# Nanobody recognition of a Vibrio acetyltransferase

The site on this Vibrio acetyltransferase poses a problem of mixed chemistry. Its strands, loops and helices set hydrophobic side chains beside charged groups and exposed backbone. A binder must cover the nonpolar surface while compensating the polar groups it separates from water.

Target sequence: MTNFKHDEDQGRYQVEVAPNQWAHLDYSAQGEVLAITHTFVPDELRGQGCGKVLMETVLKDMEASGKKVKPICSYAVVYLQRQTQWQHLLAN

Starting nanobody: QLQLVESGGGLVQPGGSLRLSCEASGFSVSRADSGWYRQAPGKQRELVAFINRVGILDYADSVKGRFTISRDNAKNTVYLQMNSLRPEDTAIYYCATIGSESDDEPSGYRYWGKGTPVTVSS

Structure prediction before any mutation:
Amino acid sequence: MTNFKHDEDQGRYQVEVAPNQWAHLDYSAQGEVLAITHTFVPDELRGQGCGKVLMETVLKDMEASGKKVKPICSYAVVYLQRQTQWQHLLAN
Amino acid sequence: QLQLVESGGGLVQPGGSLRLSCEASGFSVSRADSGWYRQAPGKQRELVAFINRVGILDYADSVKGRFTISRDNAKNTVYLQMNSLRPEDTAIYYCATIGSESDDEPSGYRYWGKGTPVTVSS
């Protein structure tokens, strides 16, 4: 079970990607479309797959909340291009 | 050192135009995602315009058709052209960038400029 917090007022998800290690994702809301503008993982966790933990956790919650996704930041663009299981969330 | 310096803010009448500049040093804007954000007194900072390193653009609905973000890689500068300004555009405007070493990893911290104030008033 992956711990996360969602601050809708600031448009930020915070995800515990390892014990006491938190990543975050920022978005800008445009109605039911969430535009992902930033993803962050602590430097000491680079190369350990924590970006995938962040994205999978956030996309699952956005899907459960009935949202569509617009990948804007470069990482999110590439991630959603490669991860076809989430492409049904893409806004058109 | 990584630095972002905004300029071009000021006082302008409704319907006027301003061009904001964000000059980067210590990294290349061609390898970075960049954005303009704004914060009015008592409000949260909001995204205004965004350009990723491959040129994909996004705008807040409130500024579409009036504002244009652009990037000049030779000058290492990101611009925000603001036309048809309204009093509700009054805010401090901040430039922000996110560098990335690889498309396979989220980048580190978002870097912020100190902001340039824009006042739209008669």

All structures and binding outcomes here are computed predictions, not laboratory measurements. Each design mutates the incumbent, the best nanobody so far, and is compared with it. Numbering is sequential along each chain and follows no antibody scheme. Residues belong to the binder unless labelled as the target's.

## 1. F50W/N52W

In CDR2, F50 rests against target T37, I72 and C73, while N52 hydrogen-bonds to the backbone of target I72. Variant F50W/N52W gives a predicted loss of affinity and is set aside. No reliable pose emerges. The indole rings may crowd this region, but their effects cannot be separated.

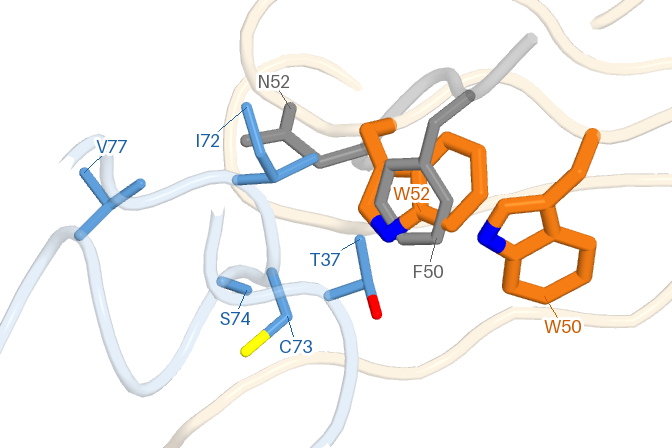
F50W/N52W near target T37, I72, C73, S74 and V77, with old side chains gray, new ones orange and target residues blue. Dashes in these pictures mark polar contacts in a single prediction; a bond that most other predictions lack is treated as absent in the text.

## 2. N52I

This mutation exchanges the amide bonded to target I72 for a branched hydrocarbon. With N52I installed, the nanobody is expected to prove an inferior binder, so the incumbent stands. Its placement is uncertain, but isoleucine's side chain cannot hydrogen-bond, which plausibly leaves the target backbone unsatisfied.

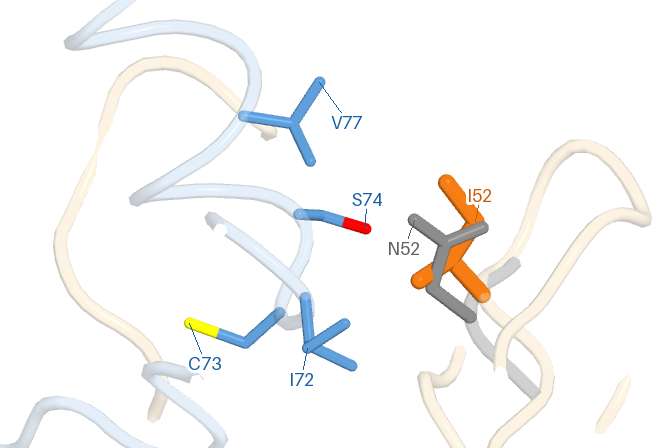
N52I beside target I72, C73, S74 and V77.

## 3. N52Y/D104I

Tyrosine replaces the same amide, and isoleucine replaces CDR3's D104, which forms a salt bridge with target R82. The N52Y/D104I variant, modelled with the target, is seemingly a far weaker binder and is dropped. Its contacts cannot be assigned with confidence. Removing either polar side chain could account for the decline.

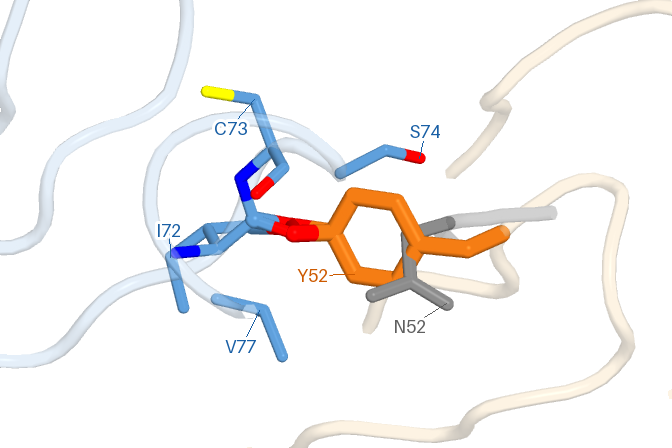
N52Y beside target I72, C73, S74 and V77.

## 4. I98S

I98, early in CDR3, lies against H38 on a target strand. Variant I98S loses predicted affinity, and isoleucine stays. There is no dependable pose to inspect, though small, polar serine probably covers the histidine ring less well.

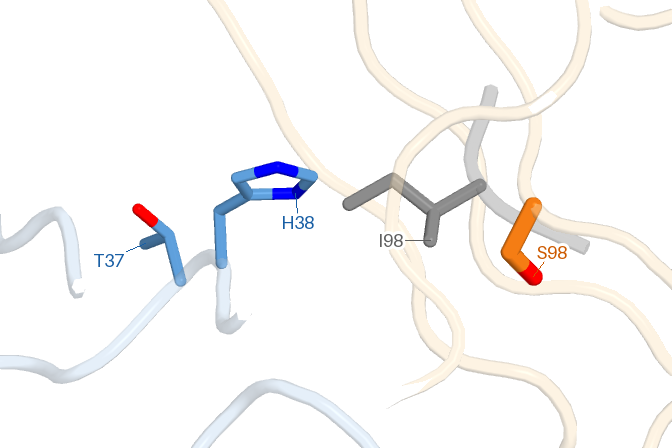
I98S with target T37 and H38.

## 5. D33N/D104I

D33 in CDR1 hydrogen-bonds to the backbone and side chain of target S74, while D104 pairs with target R82. With D33N/D104I installed, binding is expected to be far poorer, and both aspartates remain. The binding geometry is unresolved. Each mutation removes a negative charge that may steady the interface, but neither is tested alone.

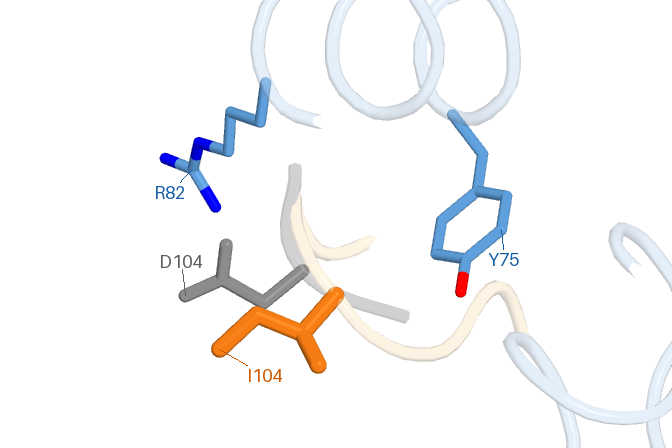
D104I with target Y75 and R82.

## 6. I56L

I56 in CDR2 touches V77 on a target helix. The I56L variant, modelled in the complex, is seemingly a stronger binder and becomes the incumbent. L56 contacts target I72 instead. The backbone of R53 gains a hydrogen bond to target S74, and R110 trades its hydrogen bond with target H38 for one with target T37. The mutation preserves size and hydrophobicity, so the benefit probably comes from shape, as leucine branches farther from the backbone.

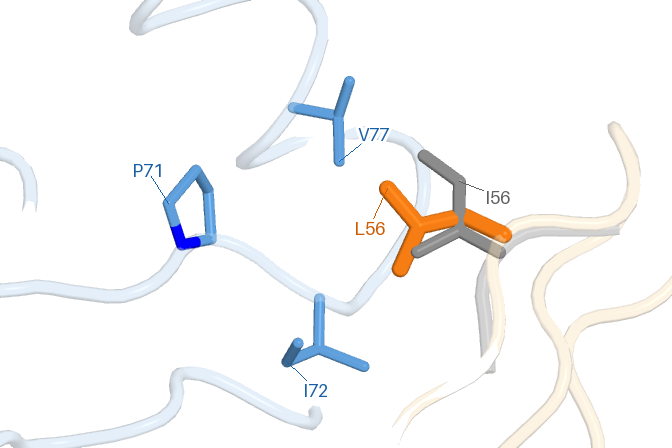
I56L among target P71, I72 and V77.

## 7. V54F/E105D

V54 in CDR2 has no persistent partner, while E105 in CDR3 hydrogen-bonds to the backbone of target G47. Variant V54F/E105D gives a large predicted affinity gain, and both mutations are carried forward. F54 lies across target S74, V77 and V78. D105 keeps the backbone bond and also meets target R46. The ring plausibly buries nonpolar helix surface, and the shorter acid may fit the target loop more closely, but their contributions are not isolated.

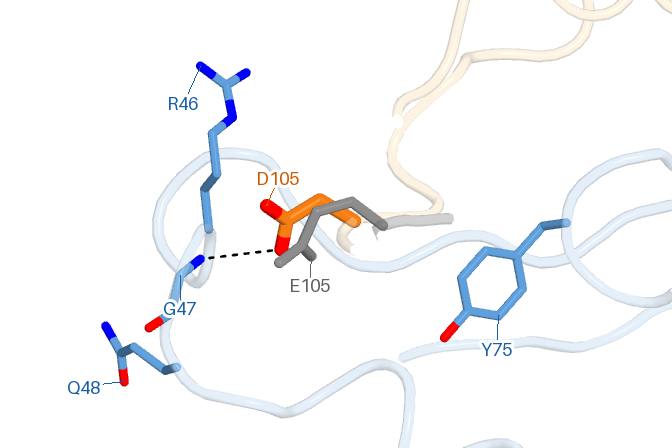
E105D with target R46, G47, Q48 and Y75.

## 8. I98S

Serine is tried again in the current incumbent, where I98 still leans on target H38. With I98S installed, the nanobody is predicted to be a markedly inferior binder and is not kept. S98 makes no lasting contact, and the binder moves. D33 loses its packing against target C73, framework L47 against target S28, and F50 against target T37. Isoleucine therefore seems to help seat the wider interface.

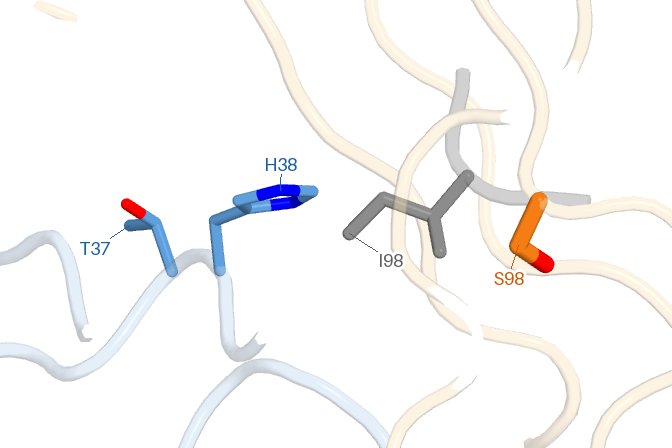
I98S near target T37 and H38.

## 9. Y109D

Y109 in CDR3 sits against target F40. Modelled with the target, the Y109D variant seems to bind about as well, which leaves the incumbent in place. D109 still touches target F40, and E101 gains a salt bridge to target R46. Either the aromatic ring contributes little or the new ion pair offsets its removal.

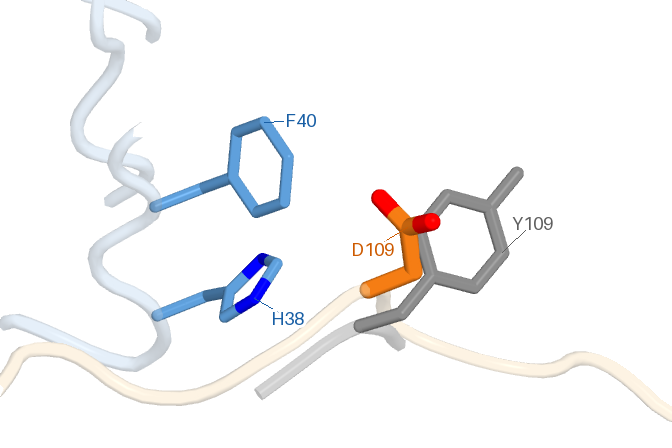
Y109D beside target H38 and F40.

## 10. D103P

D103 in CDR3 places an acidic residue against nonpolar target V78. Variant D103P gains predicted affinity and takes over as incumbent. P103 only grazes target S74, Y75 and V78. However, D105 forms a salt bridge with target R46 and S107 hydrogen-bonds to the backbone of target V41, while framework Q44 loses its hydrogen bond to target Q10. Proline restricts backbone rotation, so it may act by holding its neighbours in a useful conformation.

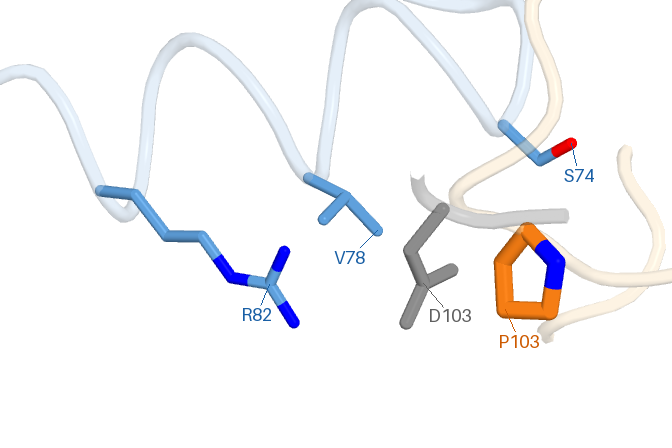
D103P with target S74, V78 and R82.

## 11. S107N

The hydroxyl of S107, bonded to the backbone of target V41, gives way to a larger amide. With S107N installed, the nanobody is expected to bind far less well, so serine is retained. N107 finds no stable partner, and the pose changes. The salt bridge from D104 to target R82 disappears, as does F50's contact with target T37. L47 moves from target S28 to T37, while Q44 and S102 touch target Q10 and Y75, respectively. Asparagine can also hydrogen-bond, so the likely difficulty is its size or geometry.

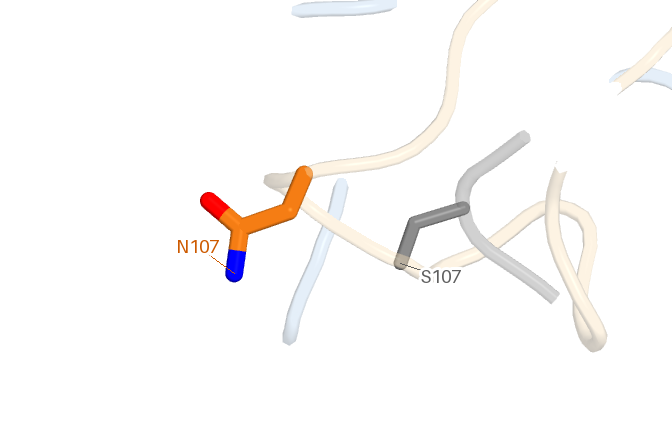
S107N, with the earlier binder superimposed on the new pose.

## 12. N52F

N52 still bonds to the backbone of target I72. In modelling, the N52F variant appears a much weaker binder and is discarded. It has no well-defined placement. As with isoleucine, loss of the amide is the likely cause, perhaps compounded by the ring's bulk.

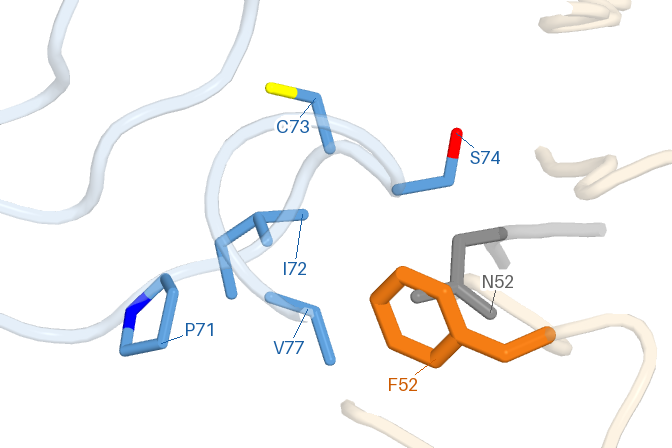
N52F among target P71, I72, C73, S74 and V77.

## 13. D33L

D33 nestles against target C73 and S74, hydrogen-bonding to the latter's backbone and hydroxyl. Variant D33L shows a large loss of predicted affinity, and the incumbent holds. No trustworthy geometry is available. Leucine branches much as aspartate does but is nonpolar, suggesting that filling the space is insufficient.

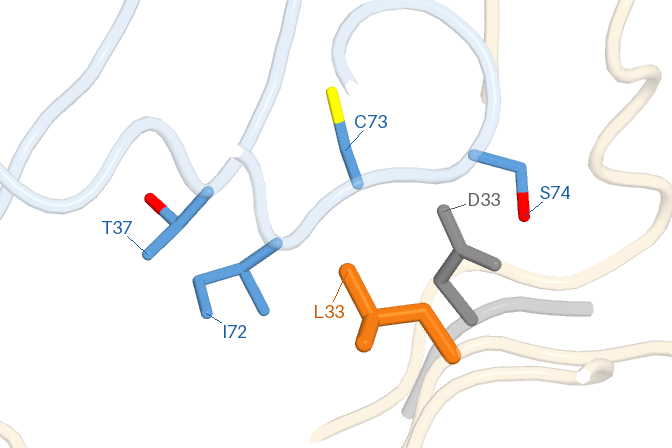
D33L with target T37, I72, C73 and S74.

## 14. L56V/P106N

L56 touches target I72. P106 in CDR3 fits against target V41, G51 and Y75, with main-chain hydrogen bonding to target F40 and V41. With L56V/P106N installed, the nanobody is predicted to be an inferior binder, and neither mutation is adopted. V56 still reaches target I72. N106 contacts target T39, V41 and Y75 and keeps the bond to V41, but loses the interactions with target F40 and G51. S107 also loses its hydrogen bond. These changes suggest a disturbed CDR3, although the smaller valine may contribute.

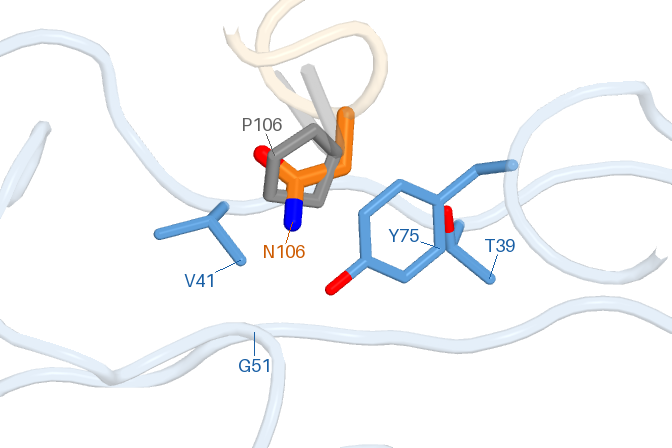
P106N amid target T39, V41, G51 and Y75.

## 15. F50H

The phenyl ring of F50 spans target T37, I72 and C73. The F50H variant, modelled in the complex, is seemingly far weaker, so phenylalanine stays. H50 retains only the contact with target I72. A smaller, more polar ring probably covers this patch poorly and costs more to remove from water.

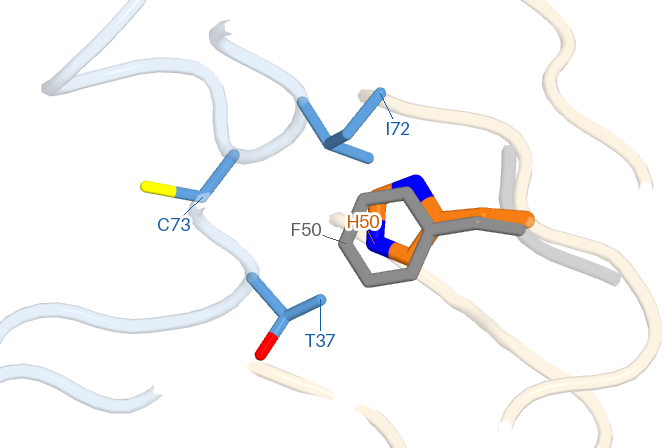
F50H beside target T37, I72 and C73.

## 16. D33W

Tryptophan replaces the aspartate that touches target C73 and hydrogen-bonds to target S74. Variant D33W brings a steep fall in predicted affinity and is rejected. Its position on the target remains uncertain. As with leucine, the missing carboxylate is a plausible cause, and the indole may also clash.

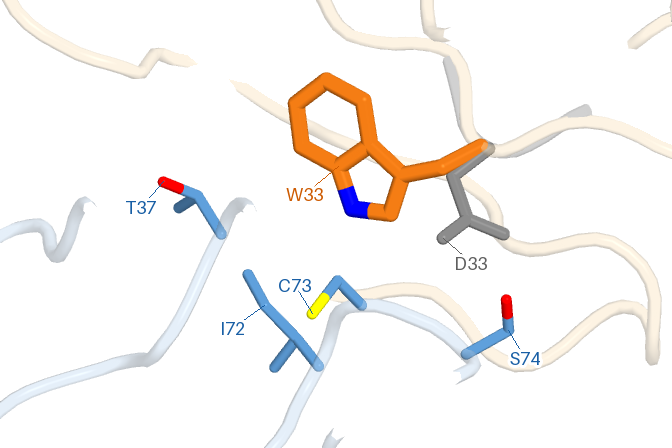
D33W, superimposed on the earlier design's pose, with target T37, I72, C73 and S74.

## What this target asks of a binder

The best nanobody overall is design 10, carrying V54F/I56L/D103P/E105D. It is predicted to bind far better than the start, and its interface is modelled with confidence.

Final sequence: QLQLVESGGGLVQPGGSLRLSCEASGFSVSRADSGWYRQAPGKQRELVAFINRFGLLDYADSVKGRFTISRDNAKNTVYLQMNSLRPEDTAIYYCATIGSESPDDPSGYRYWGKGTPVTVSS

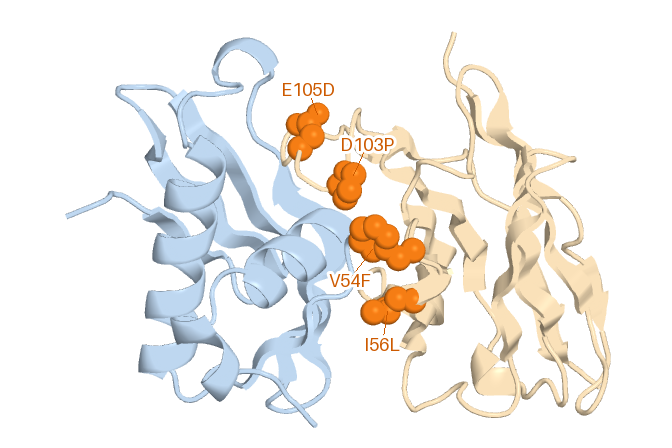
The final complex, with the target pale blue, the binder pale orange and side chains that differ from the start as orange spheres.

Around target I72 to S74, the predictions favor compact polar side chains that engage the backbone: aspartate at binder position 33 and asparagine at 52. Beside them they favor well-fitted hydrophobic groups, phenylalanine at 50 and leucine at 56. Phenylalanine at 54, over the target helix, is favored together with aspartate at 105, near target R46.

Along target H38 to V41, the preferred CDR3 has hydrophobic I98, small hydroxyl-bearing S107 and probably P106, with P103 apparently shaping the loop. Position 109 accepts either tyrosine or aspartate. D58, D104 and R110 complement the charges of target K70, R82 and D26, respectively, though their individual value is untested.

The predictions disfavor hydrophobic or bulky replacements at 33 and 52, smaller polar residues at 50 and 98, and a larger amide at 107. The favored designs preserve the polar contacts to the target backbone and refine the packing and loop shape around them.